Student: The target is a bacterial bAvd-like domain-containing protein: MKKQELPIIQKTYDLIKWYVPILNRLPRHHRFQLGDRMVSELYGLLESLIAVRYQQQKVPQLKALNVRLDLLRYQTRLLLDFELVSIDRYRYASEQINGVGIDLGGWLKQQLTLGS

The starting nanobody, numbered sequentially like the target, is: QVQLVESGGGLVQAGGSLRLSCAASGSDISDYDVGWYRQAPGKQRELVAVITSNGKKGYADSVEGRSTISSDNAKNTVYLQLSSLKPEDTAVYYCNALYVGFVYSYGNGYYWGQGTQVTVSS

Co-folded model of the target and the binder:
């Protein structure tokens, strides 16, 4: 009985729904170089978060996810620097990524206090 | 964590100018994207301007051409210069800091100031 999804998974799912269509509409050469990388990172982030639920040792994967989230932040910065997104879209994406990071930190802290 | 204090608001005649300040303490503001938002009575809070940690700037359409956001990292302060003020600019103005540094803290990287009132009389 899992009627309630973890907030981090829901936030990541919602971020994908918002972000992927934007990335798929980038100019063609940016889409292949940056857009496709970002789409892969977003799907990979969700897949890894779901997989962590089934790991006995969650701490290593949660730490690795923190690094991947930081990569996504840098990729988001590149979209702005290349003038591929507006400042409004950049700010929104950054806020959503930060929200995922807050939940990731909370999950990691919980696991560290459980001594696993 | 960072603490933010806004100042520089007040009562000003239409057509006038104000400089709002967002002074940060507890952390280096250069590690953050800083946004200015405003909220008029009965309205939702809206983005006014952003300065990124690497110096990119953006403005809402409503203040484009009438505002300048800047930072003074030595004073750990971000400024919003507003000119050609209109009664529609009347609102409480808030600054917000969003952590964007490489080392991601396992905590809240998202901070608001208390706000400063700007009132523009006609």
């Amino acid at each position: 009985m899992k009627k309630q999804e973890l907030p981090i998974i829901q936030k990541t799912y919602d971020l994908i729904k918002w972000y992927v269509p934007i990335l798929n509409r980038l100019p063609r050469h940016h889409r292949f170089q940056l857009g496709d990388r970002m789409v892969s990172e977003l799907y990979g982030l969700l897949e890894s978060l779901i997989a962590v639920r089934y790991q006995q040792q969650k701490v290593p994967q949660l730490k690795a996810l923190n690094v991947r989230l930081d990569l996504l932040r840098y990729q988001t910065r590149l979209l702005l620097d290349f003038e591929l997104v507006s400042i409004d879209r950049y700010r929104y994406a950054s806020e959503q990524i930060n929200g995922v990071g807050i939940d990731l930190g909370g999950w990691l802290k919980q696991q560290l206090t459980l001594g696993s | 964590q960072v603490q933010l204090v806004e100042s520089g608001g007040g009562l000003v005649q239409a057509g006038g100018s104000l400089r709002l300040s967002c002074a940060a303490s507890g952390s280096d503001i250069s590690d953050y994207d800083v946004g200015w938002y405003r909220q008029a009575p009965g309205k939702q809070r809206e983005l006014v301007a952003v300065i990124t940690s690497n110096g990119k700037k953006g403005y809402a359409d409503s203040v484009e051409g009438r505002s300048t956001i800047s930072s003074d990292n030595a004073k750990n302060t971000v400024y919003l210069q507003l000119s050609s003020l209109k009664p529609e600019d009347t609102a409480v103005y808030y600054c917000n800091a969003l952590y964007v540094g490489f080392v991601y803290s396992y905590g809240n990287g998202y901070y608001w100031g208390q706000g400063t009132q700007v009132t523009v009389s006609s």

Tutor: Every structure and outcome here is computed, and none is measured.

Student: The first step is S53F/G58N/L98V/V100A. In CDR2, Ser53 hydrogen-bonds to target Arg77 and Gly58 grazes Ile87. In CDR3, Leu98 rests against target Arg91, Ser94, Glu95 and Asn98, and Val100 skims Arg73 and Arg77. Should this be avoided?

Tutor: Yes, predicted binding drops sharply. No reliable pose emerges, so blame is hard to assign, though shortening the well-connected Leu98 may contribute.

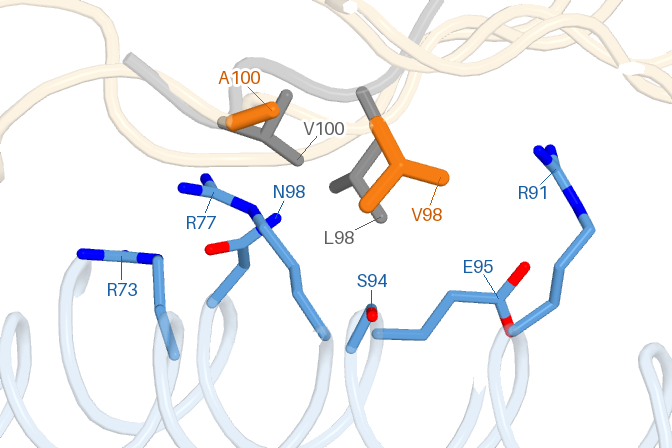
L98V/V100A near target Arg73, Arg77, Arg91 and Glu95, with old side chains gray, new ones orange and target residues blue. Each close-up shows one of several predicted models, with close polar atoms joined by dashes; the description keeps to bonds found in a majority of the models.

Student: Take Y99L/F102P in CDR3. Tyr99 brushes target Asn98, and Phe102 lies against Asp70. What is the predicted effect?

Tutor: None. Both contacts fade, while binder Lys56 gains a salt bridge to target Glu83, perhaps compensating. The starting design stays.

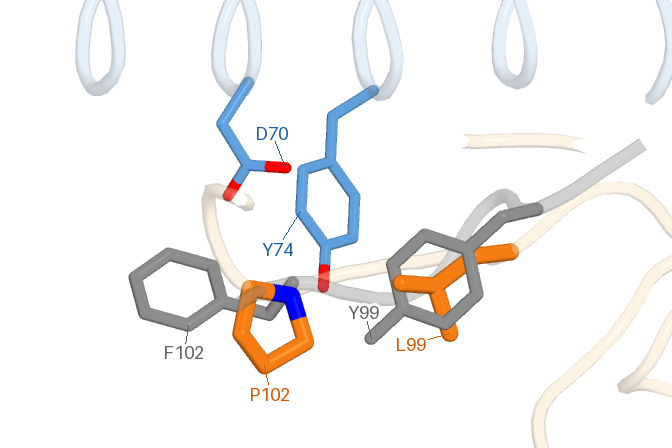
F102P/Y99L with target Asp70 and Tyr74.

Student: In N54G/G58A/S105G/Y110N, Asn54 touches target Arg77, Gly58 grazes Ile87, Ser105 has no lasting partner, and Tyr110 leans on Glu95. Is this variant worse than the running best?

Tutor: No, it's predicted to be better, and all four changes carry forward. Ala58 meets target Ile87, and Asn110 hydrogen-bonds to Arg91; the new glycines make only faint contact. An amide oxygen suits arginine's hydrogen-bond donors, which may explain part of the gain.

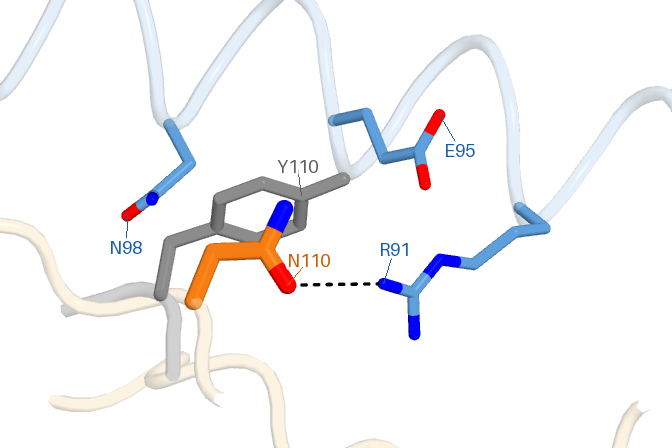
Y110N with target Arg91, Glu95 and Asn98.

Student: Y99D/Y106R/N110S replaces that Asn110, along with Tyr99, which brushes target Asn98, and the unengaged Tyr106. How would you summarise the consequence?

Tutor: Greatly reduced predicted binding. Asp99 and Arg106 add no firm contact, and Ser110 loses the bond to target Arg91, probably being too short.

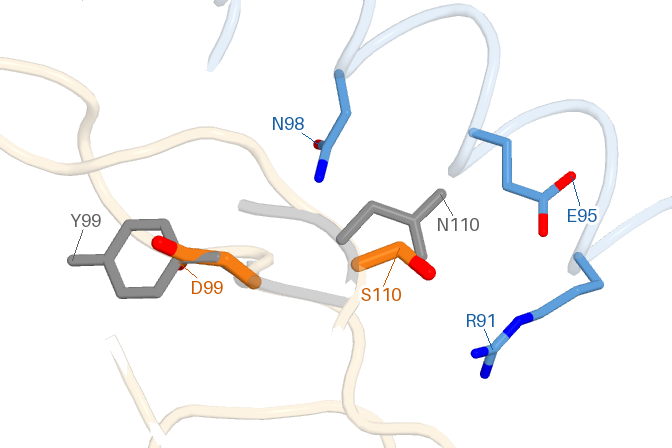
N110S/Y99D with target Arg91, Glu95 and Asn98.

Student: In L98I/G101H/V103H, Leu98 spans target Arg91 to Asn98, Gly101 skims Asp70 and Arg73, and Val103 skims Asn66. How does it fare against the running best?

Tutor: It fares worse in the predictions. Ile98 misses target Ser94, the histidines hardly engage, and binder Phe102 and Asn110 lose their contacts. Earlier branching at 98 or added bulk may displace the loop.

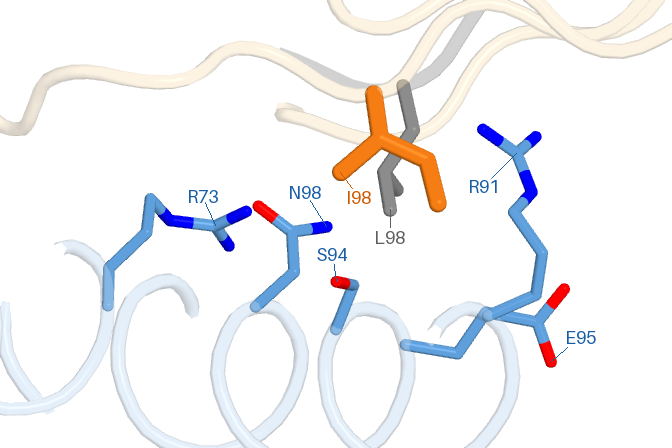
L98I with target Arg91, Ser94, Glu95 and Asn98.

Student: V50R/G101V alters that glycine and CDR2's Val50, which sits against target Ile87. Should it be avoided?

Tutor: Yes, modelled binding falls steeply, with no dependable pose. Arginine plausibly puts charge against a hydrophobic partner, and valine may crowd the loop.

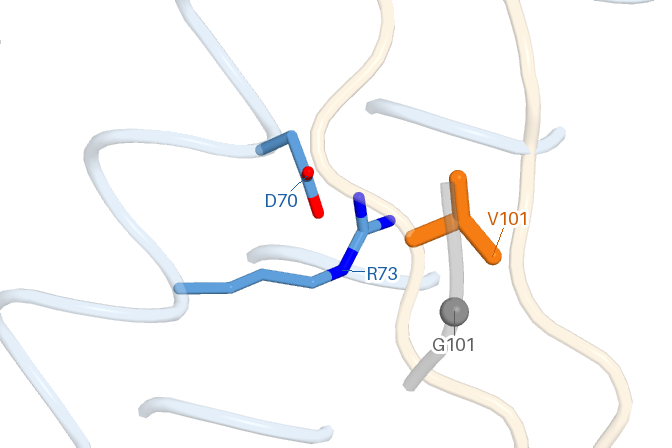
G101V, laid onto the earlier pose, with target Asp70 and Arg73.

Student: In K56R/Y106W/N110F, Lys56 touches target Leu80 and Asp81 and pairs with Glu83, Tyr106 is free, and Asn110 bonds to Arg91. A verdict on the prediction?

Tutor: Decline, a large one. Trp106 reaches target Gly105, Leu108 and Lys109, and Phe110 meets Glu95. But Arg56 trades its salt bridge for a bond to Leu80's backbone, and Asn110's bond goes. New aromatic contact apparently cannot cover those losses.

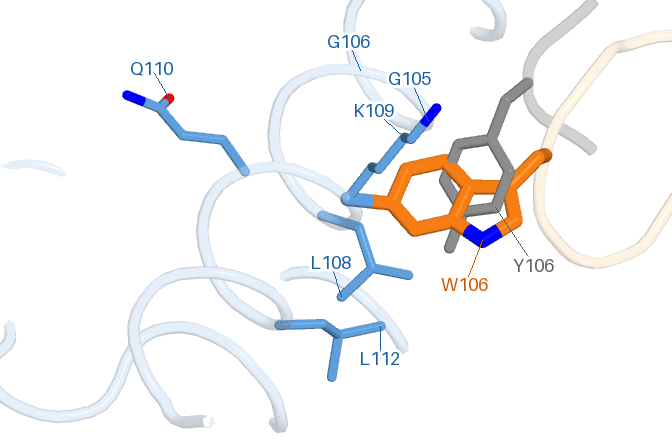
Y106W with target Gly105, Leu108 and Lys109.

Student: For F102V/V103I, Phe102 covers target Val67 and Asp70, and Val103 just reaches Asn66. Is it worse than the running best?

Tutor: No, the prediction is better, so both are kept. Val102 fits against target Asn66 and Asp70, and Ile103 against Gly101 and Ile102. A glycine leaves the helix surface open, which probably lets isoleucine nestle beside its hydrophobic neighbour.

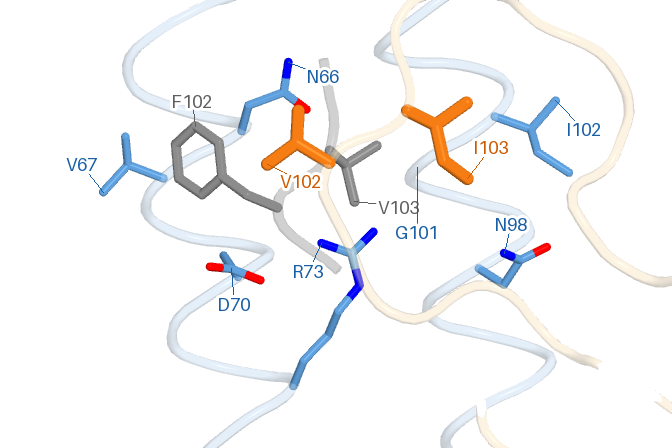
F102V/V103I with target Asn66, Asp70, Gly101 and Ile102.

Student: V102P/Y106G/G109S replaces that valine, the unengaged Tyr106, and Gly109, which grazes target Asn98 and Ile102. What is the consequence?

Tutor: Enhanced predicted binding, making this the running best. Pro102 retains contact with target Asp70, Ser109 hydrogen-bonds to Asn98, and binder Ile103's backbone bonds to Asn66. Proline and glycine may help the loop turn, though neither is tried alone.

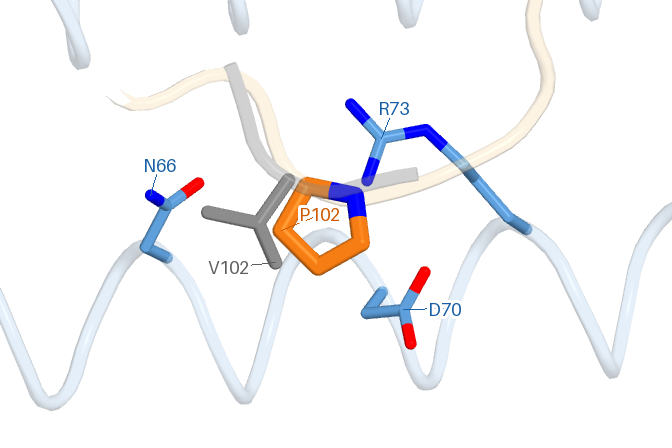
V102P with target Asn66, Asp70 and Arg73.

Student: In Y99L/V100S/Y104P, Tyr99's backbone bonds to target Asn98, Val100 skims Arg73, and Tyr104 lightly touches Asn66, Gly105, Leu108 and Lys109. How does it fare?

Tutor: It fares better by prediction and carries forward. Leu99 keeps the backbone bond, Ser100 stays peripheral, and Pro104 has no regular partner. Several interactions disappear, including binder Lys56's salt bridge, so contacts don't explain the gain.

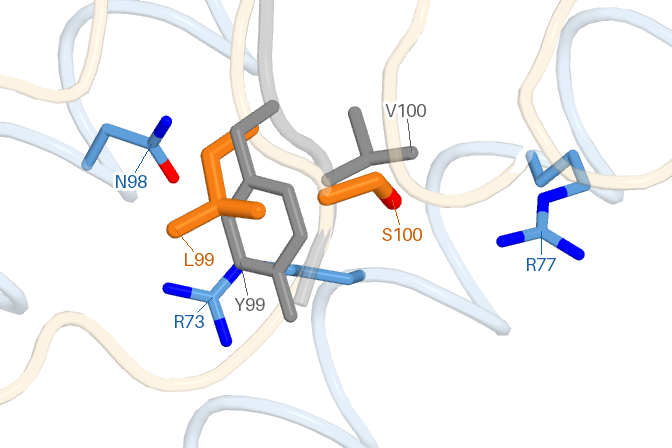
Y99L/V100S with target Arg73, Arg77 and Asn98.

Student: In V50H/Y59H/S100W/P102N, Val50 rests on target Ile87, which Tyr59 grazes, while Ser100 and Pro102 lie loosely near Arg73. Should it be avoided?

Tutor: Yes, predicted binding drops. Trp100 covers target Arg73, Tyr74 and Arg77, Asn102 bonds to Arg73, and His59 changes little. However, His50 shifts to Tyr90, and binder Leu47 and Ala58 lose their grip on target Arg91 and Leu80. Disturbing that patch may outweigh the additions.

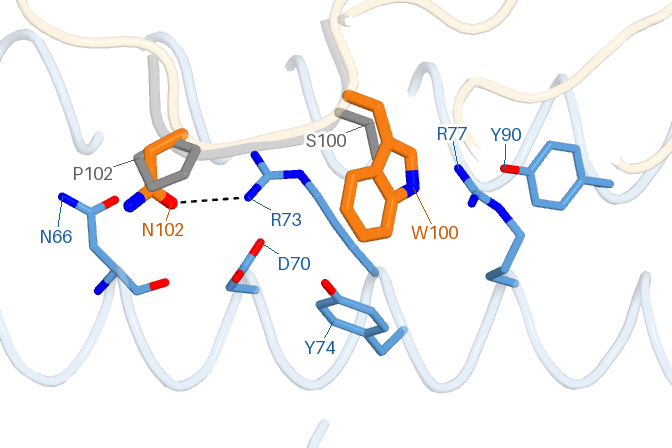
S100W/P102N with target Asn66, Arg73, Tyr74 and Arg77.

Student: For G105A/N110G, binder Gly105 skims target Gly105, Gly106 and Lys109, and Asn110 bonds to Arg91. The predicted consequence?

Tutor: Decline, and a steep one. Ala105 loses touch, and Gly110 only grazes target Asn98. The missing bond to Arg91 is a likely cause.

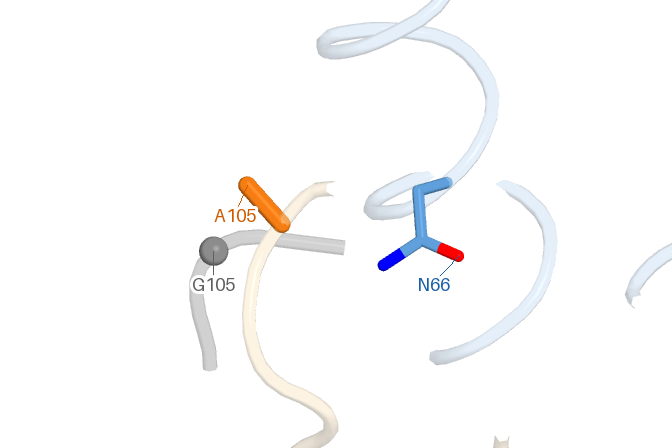
G105A with target Asn66, the old binder laid onto the new pose.

Student: D28S/D31L/N110G replaces the same asparagine and two CDR1 aspartates that lack stable partners. Is it worse than the running best?

Tutor: Yes, far worse in the model. Ser28 and Leu31 remain uninvolved, and the bond to target Arg91 vanishes again. That strengthens the case for Asn110 without isolating it.

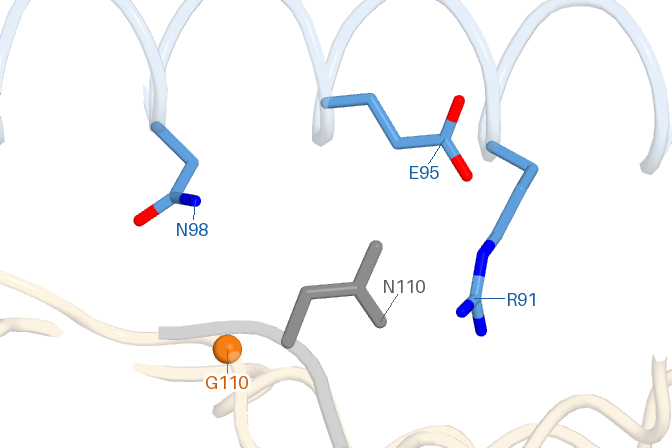
N110G with target Arg91, Glu95 and Asn98.

Student: In S53V/K57G/N108K, Ser53 hydrogen-bonds to target Arg77, while Lys57 and Asn108 make no consistent contact. How would you summarise it?

Tutor: Enhanced predicted binding, and all three are kept. Val53 lies against target Arg77, possibly using its hydrocarbon stem, and binder Ser109 settles against Asn98. Gly57 and Lys108 stay unengaged, though they could act indirectly.

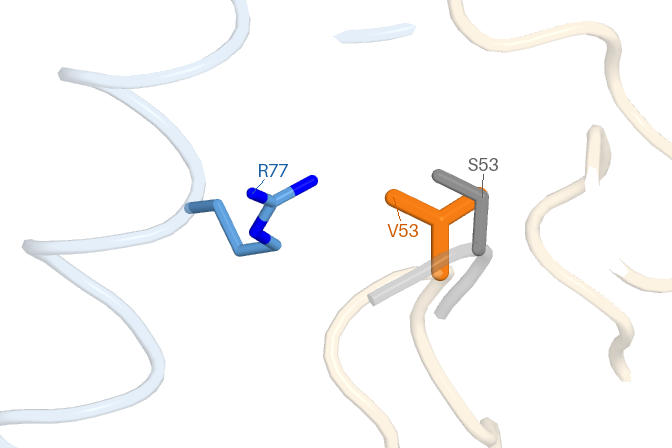
S53V with target Arg77.

Student: In S100T/G101P/I103L, Ser100 hovers near target Asp70, Arg73 and Arg77, Gly101's backbone bonds to Arg73, and Ile103 fits against Asn98, Gly101 and Ile102. How does it fare?

Tutor: It is predicted to fare worse. Thr100 stays marginal, Pro101 touches target Arg73 without the bond, and Leu103 only brushes Ile102. Proline may restrict the backbone, and leucine's shape seems a poorer fit.

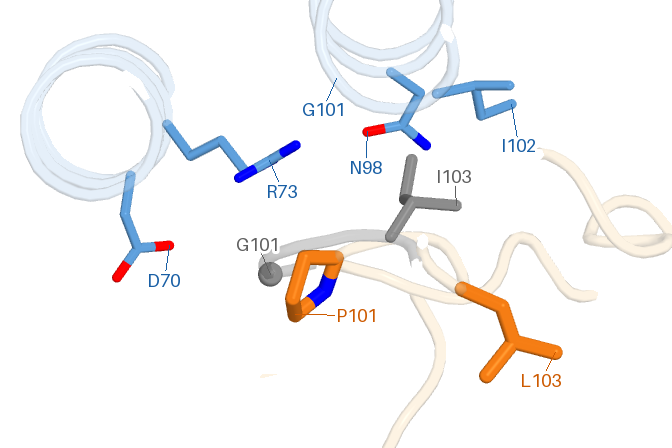
I103L/G101P with target Arg73, Asn98, Gly101 and Ile102.

Student: T52E/L98W/S100D replaces that serine, Thr52 against target Arg77 and Tyr90, and Leu98 against Arg91, Ser94 and Glu95. Should it be avoided?

Tutor: Yes, expected binding falls sharply, and no trustworthy pose forms. Nearby arginines might seem to invite acids, but glutamate and tryptophan may overfill snug sites.

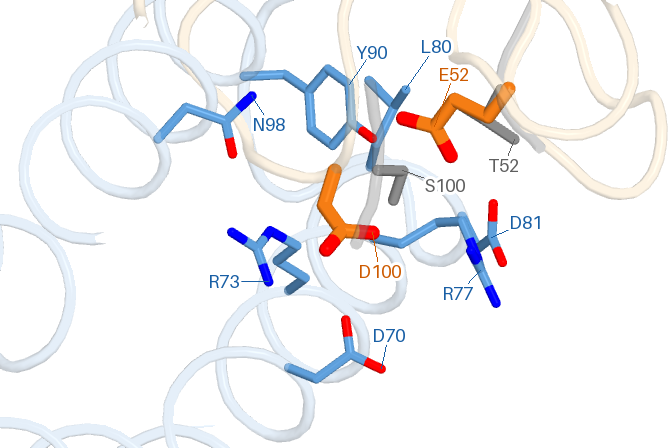
S100D/T52E, laid onto the earlier pose, with target Arg73, Arg77 and Tyr90.

Student: In D33L/G54T/A58V/N96Y, CDR1's Asp33 hydrogen-bonds to target Tyr90, Gly54 grazes Arg77, Ala58 touches Leu80, and Asn96 bonds to Arg91. A verdict on the prediction?

Tutor: Decline, a large one. Leu33 touches target Tyr90 but cannot bond to its hydroxyl, Tyr96 bonds to Glu95 instead of Arg91, Val58 moves to Ile87, and Thr54 disengages. Binder Thr52 also loses its contacts, suggesting that the centre is unsettled.

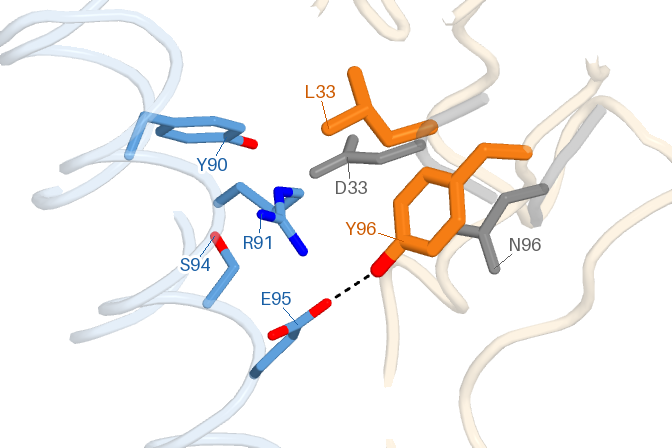
D33L/N96Y with target Tyr90, Arg91, Ser94 and Glu95.

Student: With D33L/V50T/I103L/S109E, Asp33 holds target Tyr90, Val50 meets Ile87, Ile103 covers Asn98, Gly101 and Ile102, and Ser109 bonds to Asn98. Is it worse than the running best?

Tutor: Yes, predicted to be much worse. Thr50 and Leu33's backbone bond to target Arg91, and Glu109 pairs with Lys11. Yet Leu103 slips away, and the original bonds from binder positions 33, 109 and 110 disappear, probably costing more.

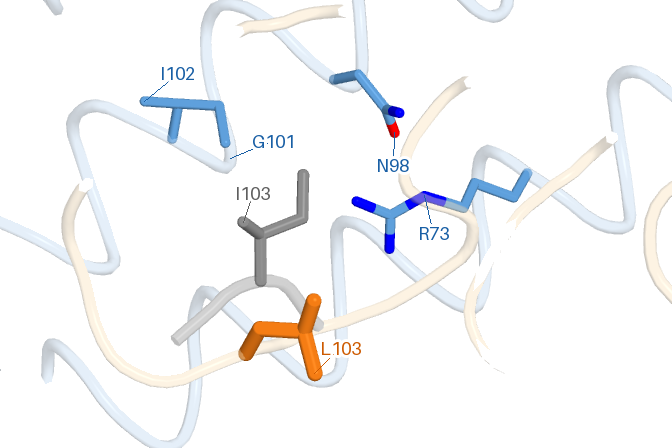
I103L with target Asn98, Gly101 and Ile102.

Student: In V50S/P104L/G105E, Val50 rests on target Ile87, while Pro104 and binder Gly105 skim target Gly105. What is the consequence?

Tutor: Greatly reduced predicted binding, in a different pose. Ser50 bonds to target Gln56, Leu104 meets Pro7, and Glu105 finds no partner. Losing valine's hydrophobic contact may help dislodge the binder.

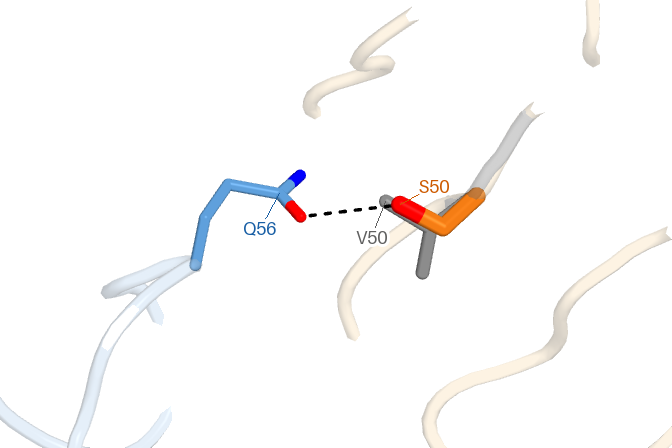
V50S with target Gln56, the old binder laid onto the new pose.

Student: Which design is best overall?

Tutor: The one from the S53V/K57G/N108K step, predicted to bind far better than the start, with a confidently modelled interface: QVQLVESGGGLVQAGGSLRLSCAASGSDISDYDVGWYRQAPGKQRELVAVITVGGKGAYADSVEGRSTISSDNAKNTVYLQLSSLKPEDTAVYYCNALLSGPIPGGGKSNYWGQGTQVTVSS

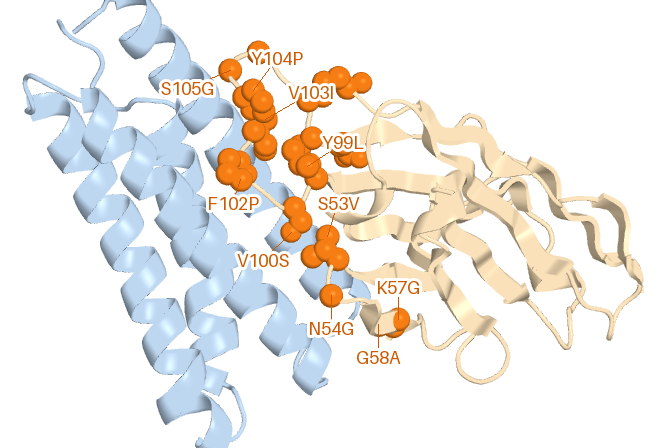
The final complex, with the target pale blue, the binder pale orange and side chains that differ from the start as orange spheres.

Student: What does this target want from a binder?

Tutor: Since changes come in groups, each preference is an inference. The predictions favor short polar partners on its helical face: binder Asn96 and Asn110, alongside framework Tyr37, for target Arg91, Asp33 for Tyr90, and Ser109 for Asn98. Lys56 supplies a positive charge for target Asp81 and Glu83.

They also favor closely fitting side chains: binder Leu47 and Val50 on target Ile87, Thr52 and Val53 on Arg77, Ala58 on Leu80, Leu98 across Arg91, Ser94 and Glu95, and Ile103 over Gly101 and Ile102. Binder Gly101 bonds to target Arg73 through its backbone, in a loop that accommodates prolines at 102 and 104.

They argue against polar or charged residues at binder position 50, reshaping Leu98, enlarging Gly101, swapping Ile103 for leucine, and giving up Asn110's bond to target Arg91, even when new contacts appear elsewhere.